# Nanobody interface with a bacterial aldehyde-activating protein

Target, a bacterial aldehyde-activating protein: MTKRTAACSCGQLHLACNGEPVRISICHCLECQKRTGSIFGAQARYPREQVTIEGDSSQWTRRGDSGESATFHFCPTCGATVYWEPNAMPGFVSVAVGAFADPAFPPPYVSVYEERVHPWALALGELPLERHF

Starting nanobody: QVQLQESGGGLVQPGGSLRLSCAASGFTSEYDYDYWVRQAPEKGLEWVSTIVPLRGSTYYKDSVKGRFTVSRDNAKNTLYLQMNSLKPEDAAQYYCARNVIIISNGKEYVYRGQGTQVTVSS

A model of the two together, with the target as the first chain:
């Protein structure tokens, strides 16, 4: 039985996630880019019963491009968004993959809103980057 | 038109079994996963089980693990929920639902059927 812990930057908002998520995805929509301050959002969706949530969160409810809403939970102290609830799918939560802070976290296998992608993001390993280890 | 139609509900005694079916029609795109939710009188929707058909992974609410089995027949485009050892607390309207992603503009949609009633009484 796998157990993974996700947390905000300061640690006070944290989740114990048991078992495997039902989906791991990246989303290129502009709202996910704004929310993360990055070039896409990466999320793992779990049945809510597999997740124990501790700490305080602030909430923000947003309507997505498809018309459905989601309620985002972020740490009131450090500002990190850790999880959100797609309101049309009771019994599920989405957890920010980055909040696990674990490079061994399983890779995504769903990519959505690719019409909004930063084209170079699909080929990061092929960019002529100066690499430091 | 996309549709999900549940069937197989009915009256059963405690300890009995029922098999629910959910026929899907009109879906022309990939979908992510199917699931069952239920609603008892004066209660909200409660998640029961999920199947991710691409990987064959199944997930269950703790109170139904070992008693319920979710499955799918892809050739018939039909989702099943085999319910064994039924308890009075399992009595509810059962709905199948489908999460569809990357339909037209890459949006996420949730479809849910009209439901089928399961009654458990002595």
């Amino acid at each position: 039985m796998t157990k993974r812990t996700a947390a905000c930057s300061c640690g006070q908002l944290h989740l114990a996630c048991n078992g495997e998520p039902v989906r791991i995805s990246i989303c290129h929509c502009l709202e996910c880019q704004k929310r993360t301050g990055s070039i896409f959002g990466a999320q793992a969706r779990y049945p809510r019963e597999q997740v124990t949530i501790e700490g305080d969160s602030s909430q923000w409810t947003r309507r997505g491009d498809s018309g459905e809403s989601a309620t985002f939970h972020f740490c009131p102290t450090c500002g990190a968004t850790v999880y959100w609830e797609p309101n049309a799918m009771p019994g599920f939560v989405s957890v920010a993959v980055g909040a696990f802070a674990d490079p061994a976290f399983p890779p995504p296998y769903v990519s959505v809103y690719e019409e909004r992608v930063h084209p170079w993001a699909l080929a990061l390993g092929e960019l002529p980057l100066e690499r430091h280890f | 038109q996309v549709q999900l139609q549940e069937s197989g509900g009915g009256l059963v005694q405690p300890g009995g079994s029922l098999r629910l079916s959910c026929a899907a029609s009109g879906f022309t795109s990939e979908y992510d996963y199917d699931y069952w939710v239920r609603q008892a009188p004066e209660k909200g929707l409660e998640w029961v089980s999920t199947i991710v058909p691409l990987r064959g992974s199944t997930y269950y609410k703790d109170s139904v693990k070992g008693r319920f089995t979710v499955s799918r027949d892809n050739a018939k485009n039909t989702l099943y929920l085999q319910m064994n050892s039924l308890k009075p607390e399992d009595a509810a309207q059962y709905y199948c639902a489908r999460n569809v992603i990357i339909i037209s503009n890459g949006k996420e949609y949730v479809y849910r059927g009209q439901g089928t009633q399961v009654t458990v009484s002595s």

All structures and binding outcomes described here were predicted by computation, and none came from an assay. Residues are numbered sequentially along each chain, not by an antibody scheme.

At the start, the binder's Tyr33, Tyr35, Trp47, Val52 and Tyr59 covered a hydrophobic patch formed by target Val22, Pro47 and Phe92. Binder Asp32 and Glu108 paired with target Arg23, and Glu108 also with target Arg45. CDR3 reached target Met89, Val110, Val112 and Tyr113. Each mutant was made from, and compared with, the baseline, meaning the best design up to that point.

## The aromatic face and CDR3 packing

Changing binder Asp32 to Tyr, Tyr33 to Arg, Tyr35 to Gly and Arg55 to Leu seemed to hurt predicted binding. The mutant could not be placed reliably on the target. The original tyrosines had both rested against target Phe92, so losing their rings plausibly mattered, although the charge that paired with target Arg23 went too.

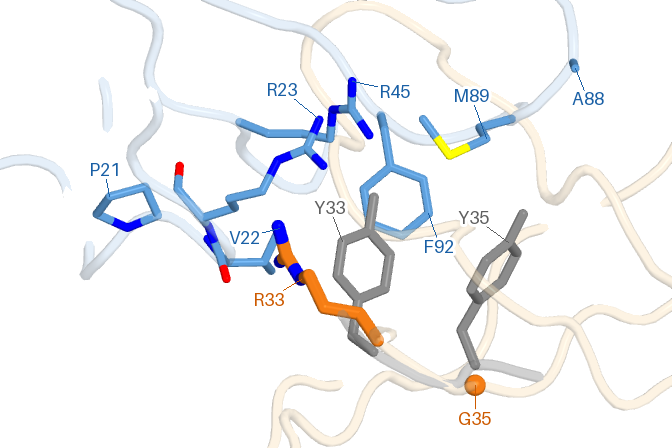
Binder Tyr33 to Arg and Tyr35 to Gly, overlaid on the baseline pose, with old side chains gray, new ones orange and target residues, including Val22, Arg45 and Phe92, blue. In every panel, a dashed line is a polar contact in that particular model; some don't hold up in repeat predictions, and the text doesn't count them.

Within the binder, changing Ile101 to Met and Gly106 to Ser decreased predicted affinity. Ile101 had packed against target Val110 and Val112. A longer, more flexible methionine may have suited that surface less well, but the mutant's pose was too uncertain to tell.

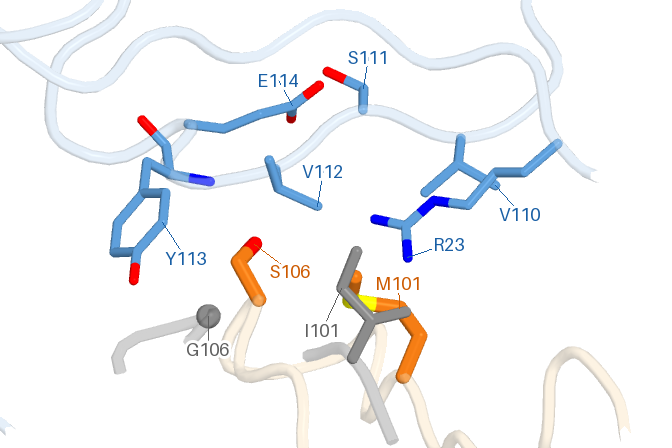
Binder Gly106 to Ser and Ile101 to Met, with target Arg23, Val110, Val112 and Tyr113.

The binder with Asn105 to Met and Val110 to Met was a weaker predicted hit than the baseline. Binder Asn105 had only grazed the target, whereas binder Val110 had sat against target Met89. Crowding there was possible, though no dependable complex emerged.

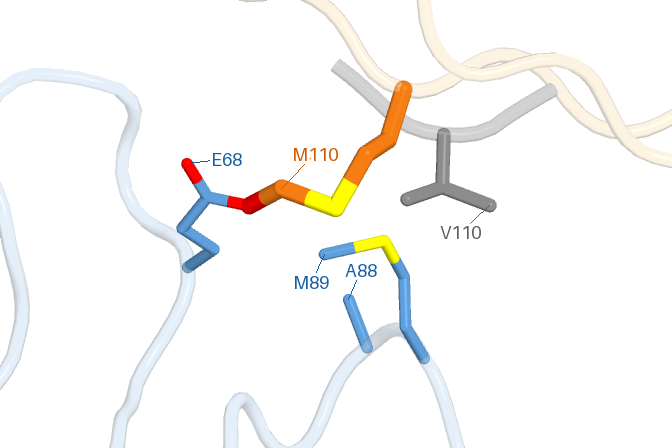
Binder Val110 to Met, with target Glu68, Ala88 and Met89.

Binder Tyr59 to Lys, Asn105 to Met and Gly106 to Asn were evaluated together, and the mutant was predicted to bind more loosely. Its placement was unresolved. Tyr59 had hydrogen-bonded to the backbone of target Pro21 and lain against target Val22, Pro47 and Gln50, a broad surface that lysine would probably cover poorly.

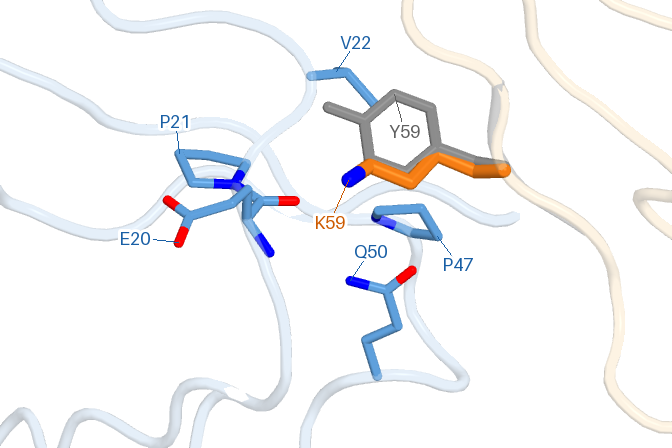
Binder Tyr59 to Lys, overlaid on the baseline pose, with target Pro21, Val22, Pro47 and Gln50.

Bearing Tyr59 to Val, Ile101 to Thr and Tyr109 to Asp, the binder was predicted to bind less strongly. No trustworthy pose was found. Binder Tyr109 had made no stable contact, so the lost ring at 59 and the added polarity beside the target's valines were the more direct suspects.

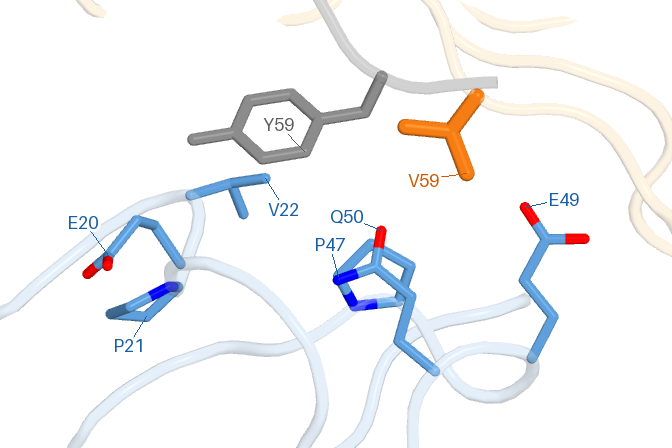
Binder Tyr59 to Val, with target Pro21, Val22, Pro47 and Gln50.

## Around target Arg23, Arg45 and Phe92

Changing binder Asp32 to Lys and Ile102 to Asn seemed to hurt computed binding. Asp32 had formed a salt bridge with target Arg23, while Ile102 had no regular partner. Lysine may have replaced attraction with repulsion, though the new geometry remained uncertain.

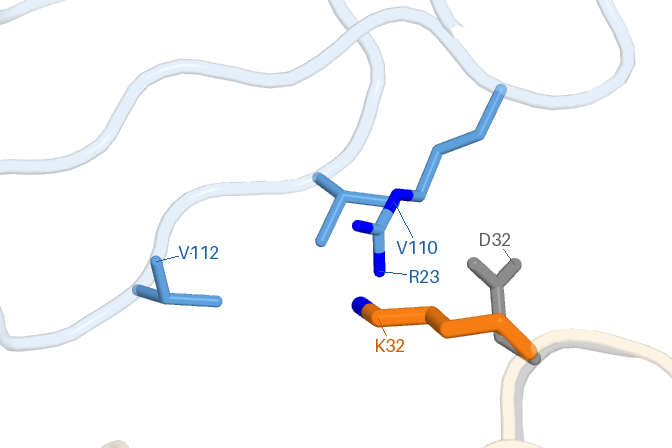
Binder Asp32 to Lys, overlaid on the baseline pose, with target Arg23, Val110 and Val112.

Within the binder, Tyr33 to Arg, Tyr35 to Glu, Thr50 to Val and Asn105 to His together lowered predicted affinity. Charged side chains replaced the rings that had met target Phe92. Burying charge against a hydrophobic surface is usually costly, but without a reliable pose that explanation stayed an inference.

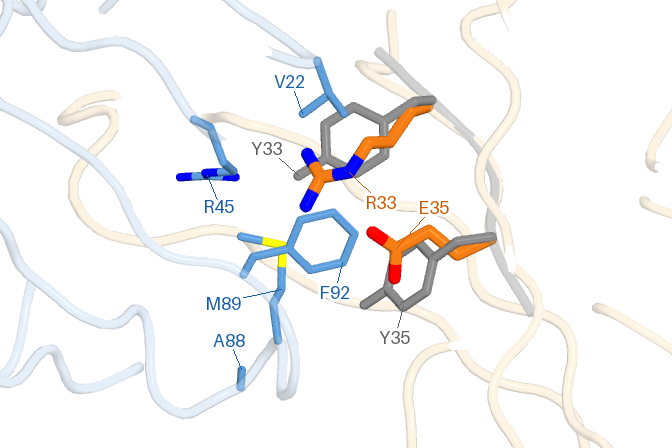
Binder Tyr33 to Arg and Tyr35 to Glu, overlaid on the baseline pose, with target Val22, Arg45 and Phe92.

The binder with Asp32 to Glu, Gly106 to Arg and Glu108 to Asn was a weaker predicted hit than the baseline. Its contacts could not be assigned. Position 32 stayed acidic, but neutral asparagine could not replace the salt bridges from Glu108 to target Arg23 and Arg45, which may have contributed.

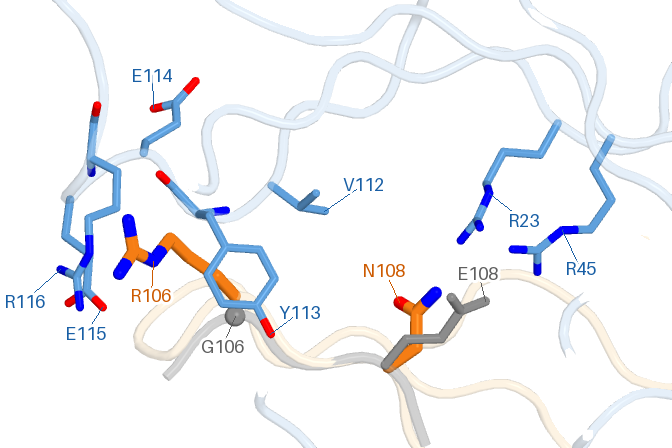
Binder Glu108 to Asn and Gly106 to Arg, overlaid on the baseline pose, with target Arg23, Arg45 and Tyr113.

Next came binder Arg55 to Met, Gly106 to Pro and Glu108 to Arg, giving a looser binder in the prediction. No clear pose resulted. Arg55 had hydrogen-bonded to target Tyr109, and reversing the charge at 108 presumably opposed the target's arginines. Proline may also have strained CDR3.

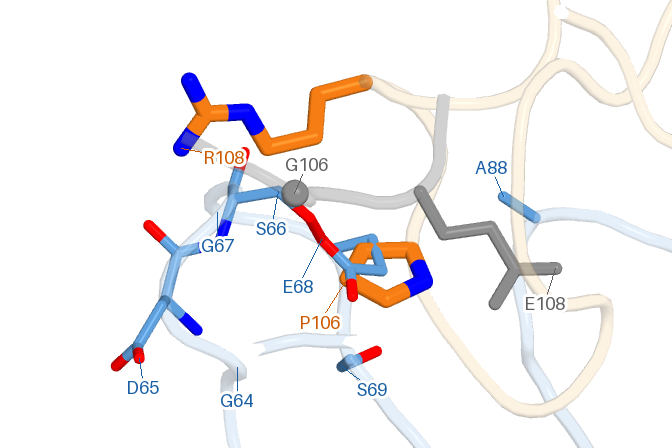
Binder Glu108 to Arg and Gly106 to Pro, overlaid on the baseline pose, with target Asp65, Ser66, Glu68 and Ala88.

Bearing Tyr33 to Phe and Asn99 to Val, the binder was predicted to bind more strongly, and it became the baseline. Phe33 kept the packing against target Val22 and Phe92, and leaned on target Arg45 where tyrosine had made a hydrogen bond. Val99 packed against target Met89, which asparagine had only brushed. A better nonpolar match probably helped, though neither change was tested alone.

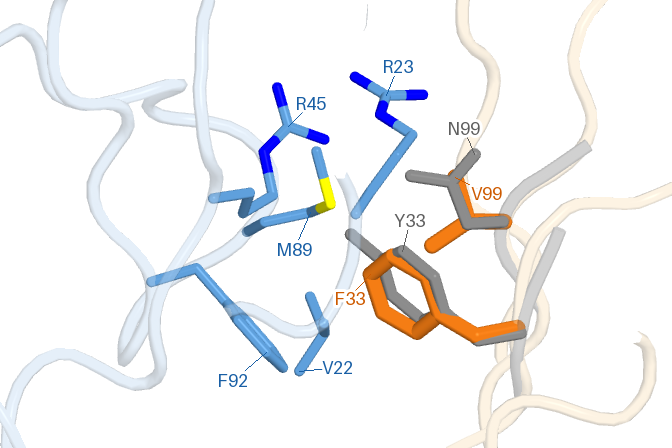
Binder Tyr33 to Phe and Asn99 to Val, with target Val22, Arg45, Met89 and Phe92.

## CDR2 and the CDR3 loop

Changing binder Val52 to Trp, Leu54 to Tyr, Asn105 to His and Gly106 to Ile seemed to hurt predicted binding badly. Val52 had fitted against target Val22, and the others had made only glancing contact. Every replacement was larger, which suggested crowding, although the complex could not be modelled with confidence.

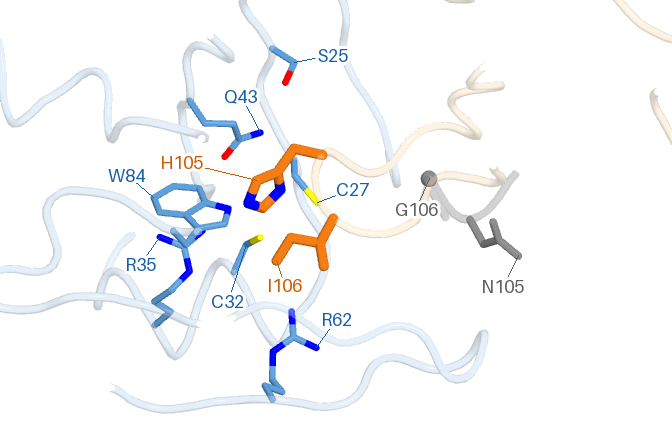
Binder Asn105 to His and Gly106 to Ile, overlaid on the baseline pose, with target Cys27, Arg35, Arg62 and Trp84.

Within the binder, Thr50 to Met, Leu54 to Trp and Glu108 to Tyr greatly decreased predicted affinity. The pose was again unsettled. Loss of the salt bridges to target Arg23 and Arg45 fitted the earlier results at position 108, but the added bulk in CDR2 could also have been responsible.

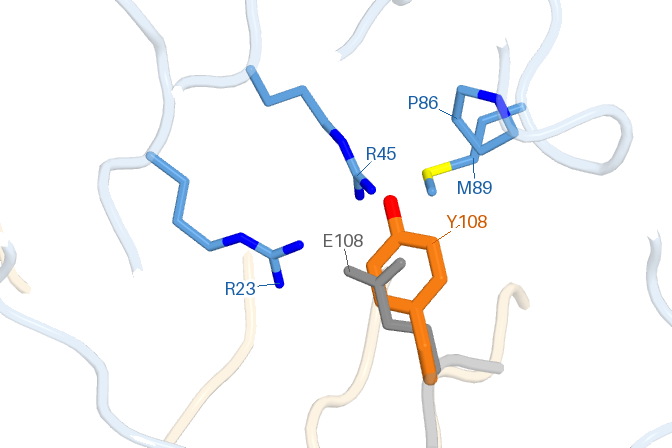
Binder Glu108 to Tyr, overlaid on the baseline pose, with target Arg23, Arg45 and Met89.

The binder with Val52 to Thr, Ile101 to Val, Gly106 to Thr and Lys107 to Arg was a stronger predicted hit and became the baseline. Thr52, similar to valine in shape, stayed against target Val22 while adding packing and a hydrogen bond with target Glu20. Val101 met target Val110 and Val112, whereas Ile101 had lain against target Arg23 in the preceding baseline. Thr106 and Arg107 only skimmed target Tyr113.

Elsewhere, binder Tyr31 gained packing with target Tyr109, and binder Thr50 with target Phe92. Binder Arg55 shifted from target Tyr109 to Glu20, while binder Tyr59 let go of target Pro21 and Val22. The benefit may have come from this rearrangement as much as from any single change.

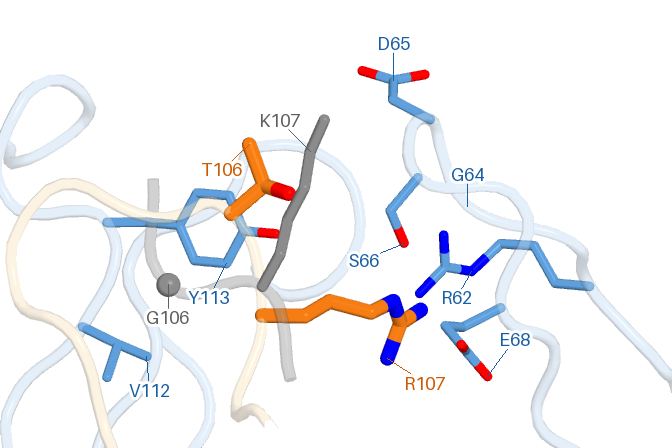
Binder Gly106 to Thr and Lys107 to Arg, with target Asp65, Val112 and Tyr113.

Binder Val100 to Thr, Ile103 to Arg and Asn105 to Thr were evaluated together, and the mutant was predicted to bind far more tightly, becoming the baseline. The changed residues' own contacts did not explain this: positions 100 and 103 had no lasting partner before or after, and Thr105 merely grazed target Glu115. However, binder Thr106 gained a hydrogen bond to that glutamate, and binder Leu54 settled against target Tyr109. An indirect effect on loop shape was one possibility.

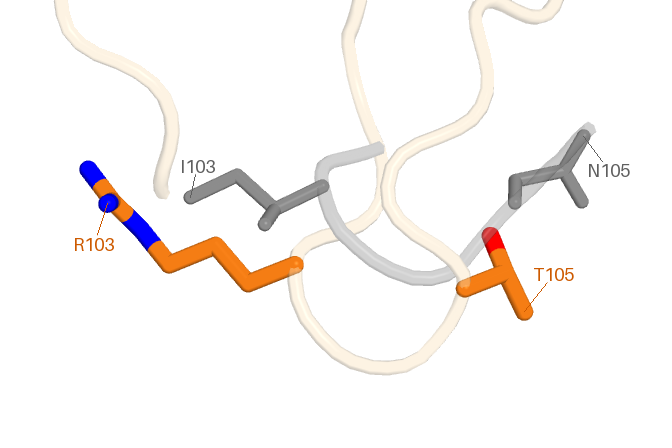
Binder Asn105 to Thr and Ile103 to Arg, with no target residue near enough to be drawn.

## Around target Glu20, Val22 and Met89

Bearing Pro53 to Arg and Thr100 to Val, the binder was predicted to bind far less strongly. Pro53 had packed against target Val22, but arginine found no steady partner, and position 100 had none either way. Binder Tyr31 lost its hold on target Arg23 and Tyr109, as did binder Trp47 on target Glu49. Restored contacts from binder Asp32 to target Arg23 and binder Tyr59 to target Pro21 did not compensate. Proline may have shaped CDR2, though the reversion at 100 could also have mattered.

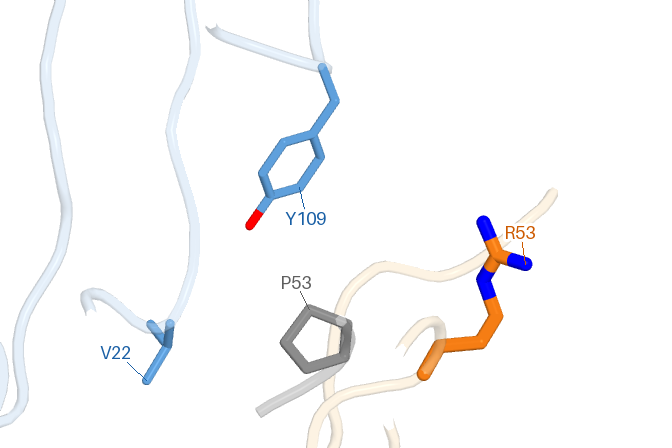
Binder Pro53 to Arg, with target Val22 and Tyr109.

Changing binder Tyr59 to Asn and Thr106 to Lys seemed to hurt modelled binding severely. Tyr59 had spanned target Gly19, Glu20, Pro47 and Gln50 and hydrogen-bonded to the Glu20 backbone, a surface that asparagine scarcely reached. Lys106 kept the main-chain pairing with target Tyr113 but lost threonine's other hydrogen bonds, to that residue's backbone and to target Glu115. Binder Pro53, Leu54 and Arg55 also lost packing, although binder Thr50 gained some with target Val22. Either change could have caused the decline.

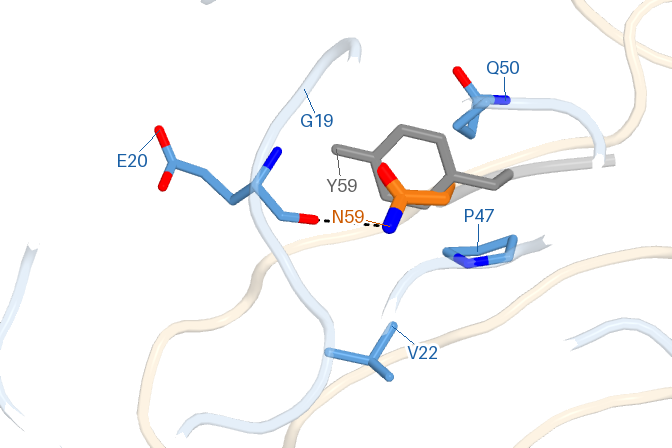
Binder Tyr59 to Asn, with target Gly19, Glu20, Pro47 and Gln50.

Within the binder, Leu54 to Ile, Val101 to Ile and Val110 to Thr sharply decreased predicted affinity. Ile54 lost leucine's contact with target Tyr109, and the more polar Thr110 only brushed target Ala88 and Met89. Binder Pro53, Arg55 and Tyr59 each lost some packing too. Ile101 reached target Val110 as well as Val112, but that apparently did not offset the losses.

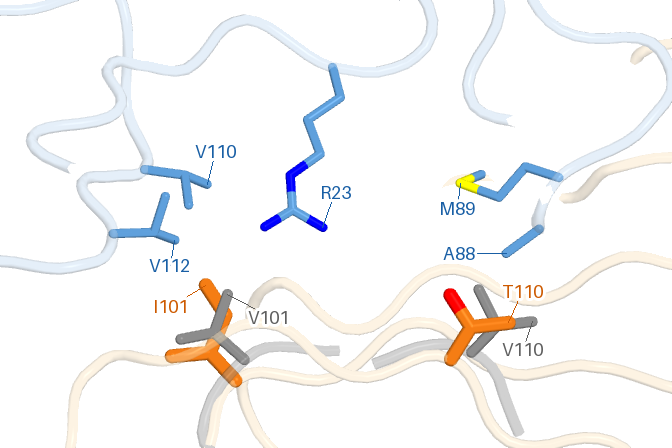
Binder Val101 to Ile and Val110 to Thr, with target Met89, Val110 and Val112.

## The whole interface

The best design overall: QVQLQESGGGLVQPGGSLRLSCAASGFTSEYDFDYWVRQAPEKGLEWVSTITPLRGSTYYKDSVKGRFTVSRDNAKNTLYLQMNSLKPEDAAQYYCARVTVIRSTTREYVYRGQGTQVTVSS

It carried Tyr33 to Phe, Val52 to Thr, Asn99 to Val, Val100 to Thr, Ile101 to Val, Ile103 to Arg, Asn105 to Thr, Gly106 to Thr and Lys107 to Arg. It was predicted to bind far better than the starting nanobody, with a confidently modelled interface.

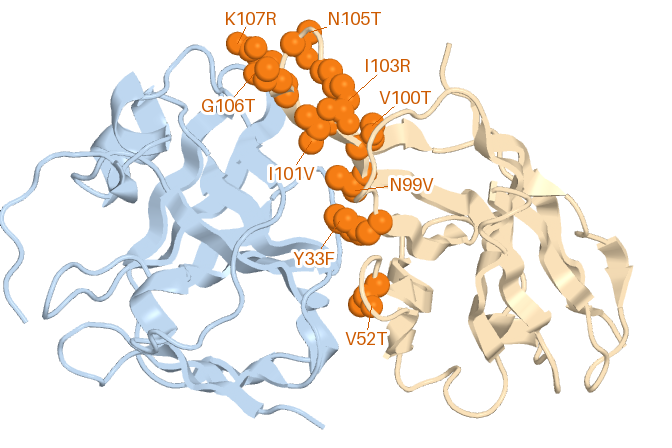
The final complex, with the target pale blue, the binder pale orange and side chains that differ from the start as orange spheres.

The predictions favored aromatic side chains at binder positions 33, 35, 47 and 59, over target Val22, Pro47 and Phe92. In CDR2 they favored a small hydrogen-bonding residue at 52 for target Glu20, proline at 53 and leucine at 54. In CDR3 they favored compact nonpolar residues at 99 and 110 against target Met89, and at 101 against target Val112. The preferred polar partners were binder Glu108 for target Arg23 and Arg45, and binder Thr106 and Arg107 for target Tyr113 and Glu115. Polar residues at binder 100, 103 and 105 accompanied a large gain despite little direct contact.

Because changes always came in groups, each preference remained an inference. The predictions argued against putting charge on the hydrophobic patch, removing the binder's ring at 59 or acid at 108, and adding bulk at binder positions 50 and 52 to 54.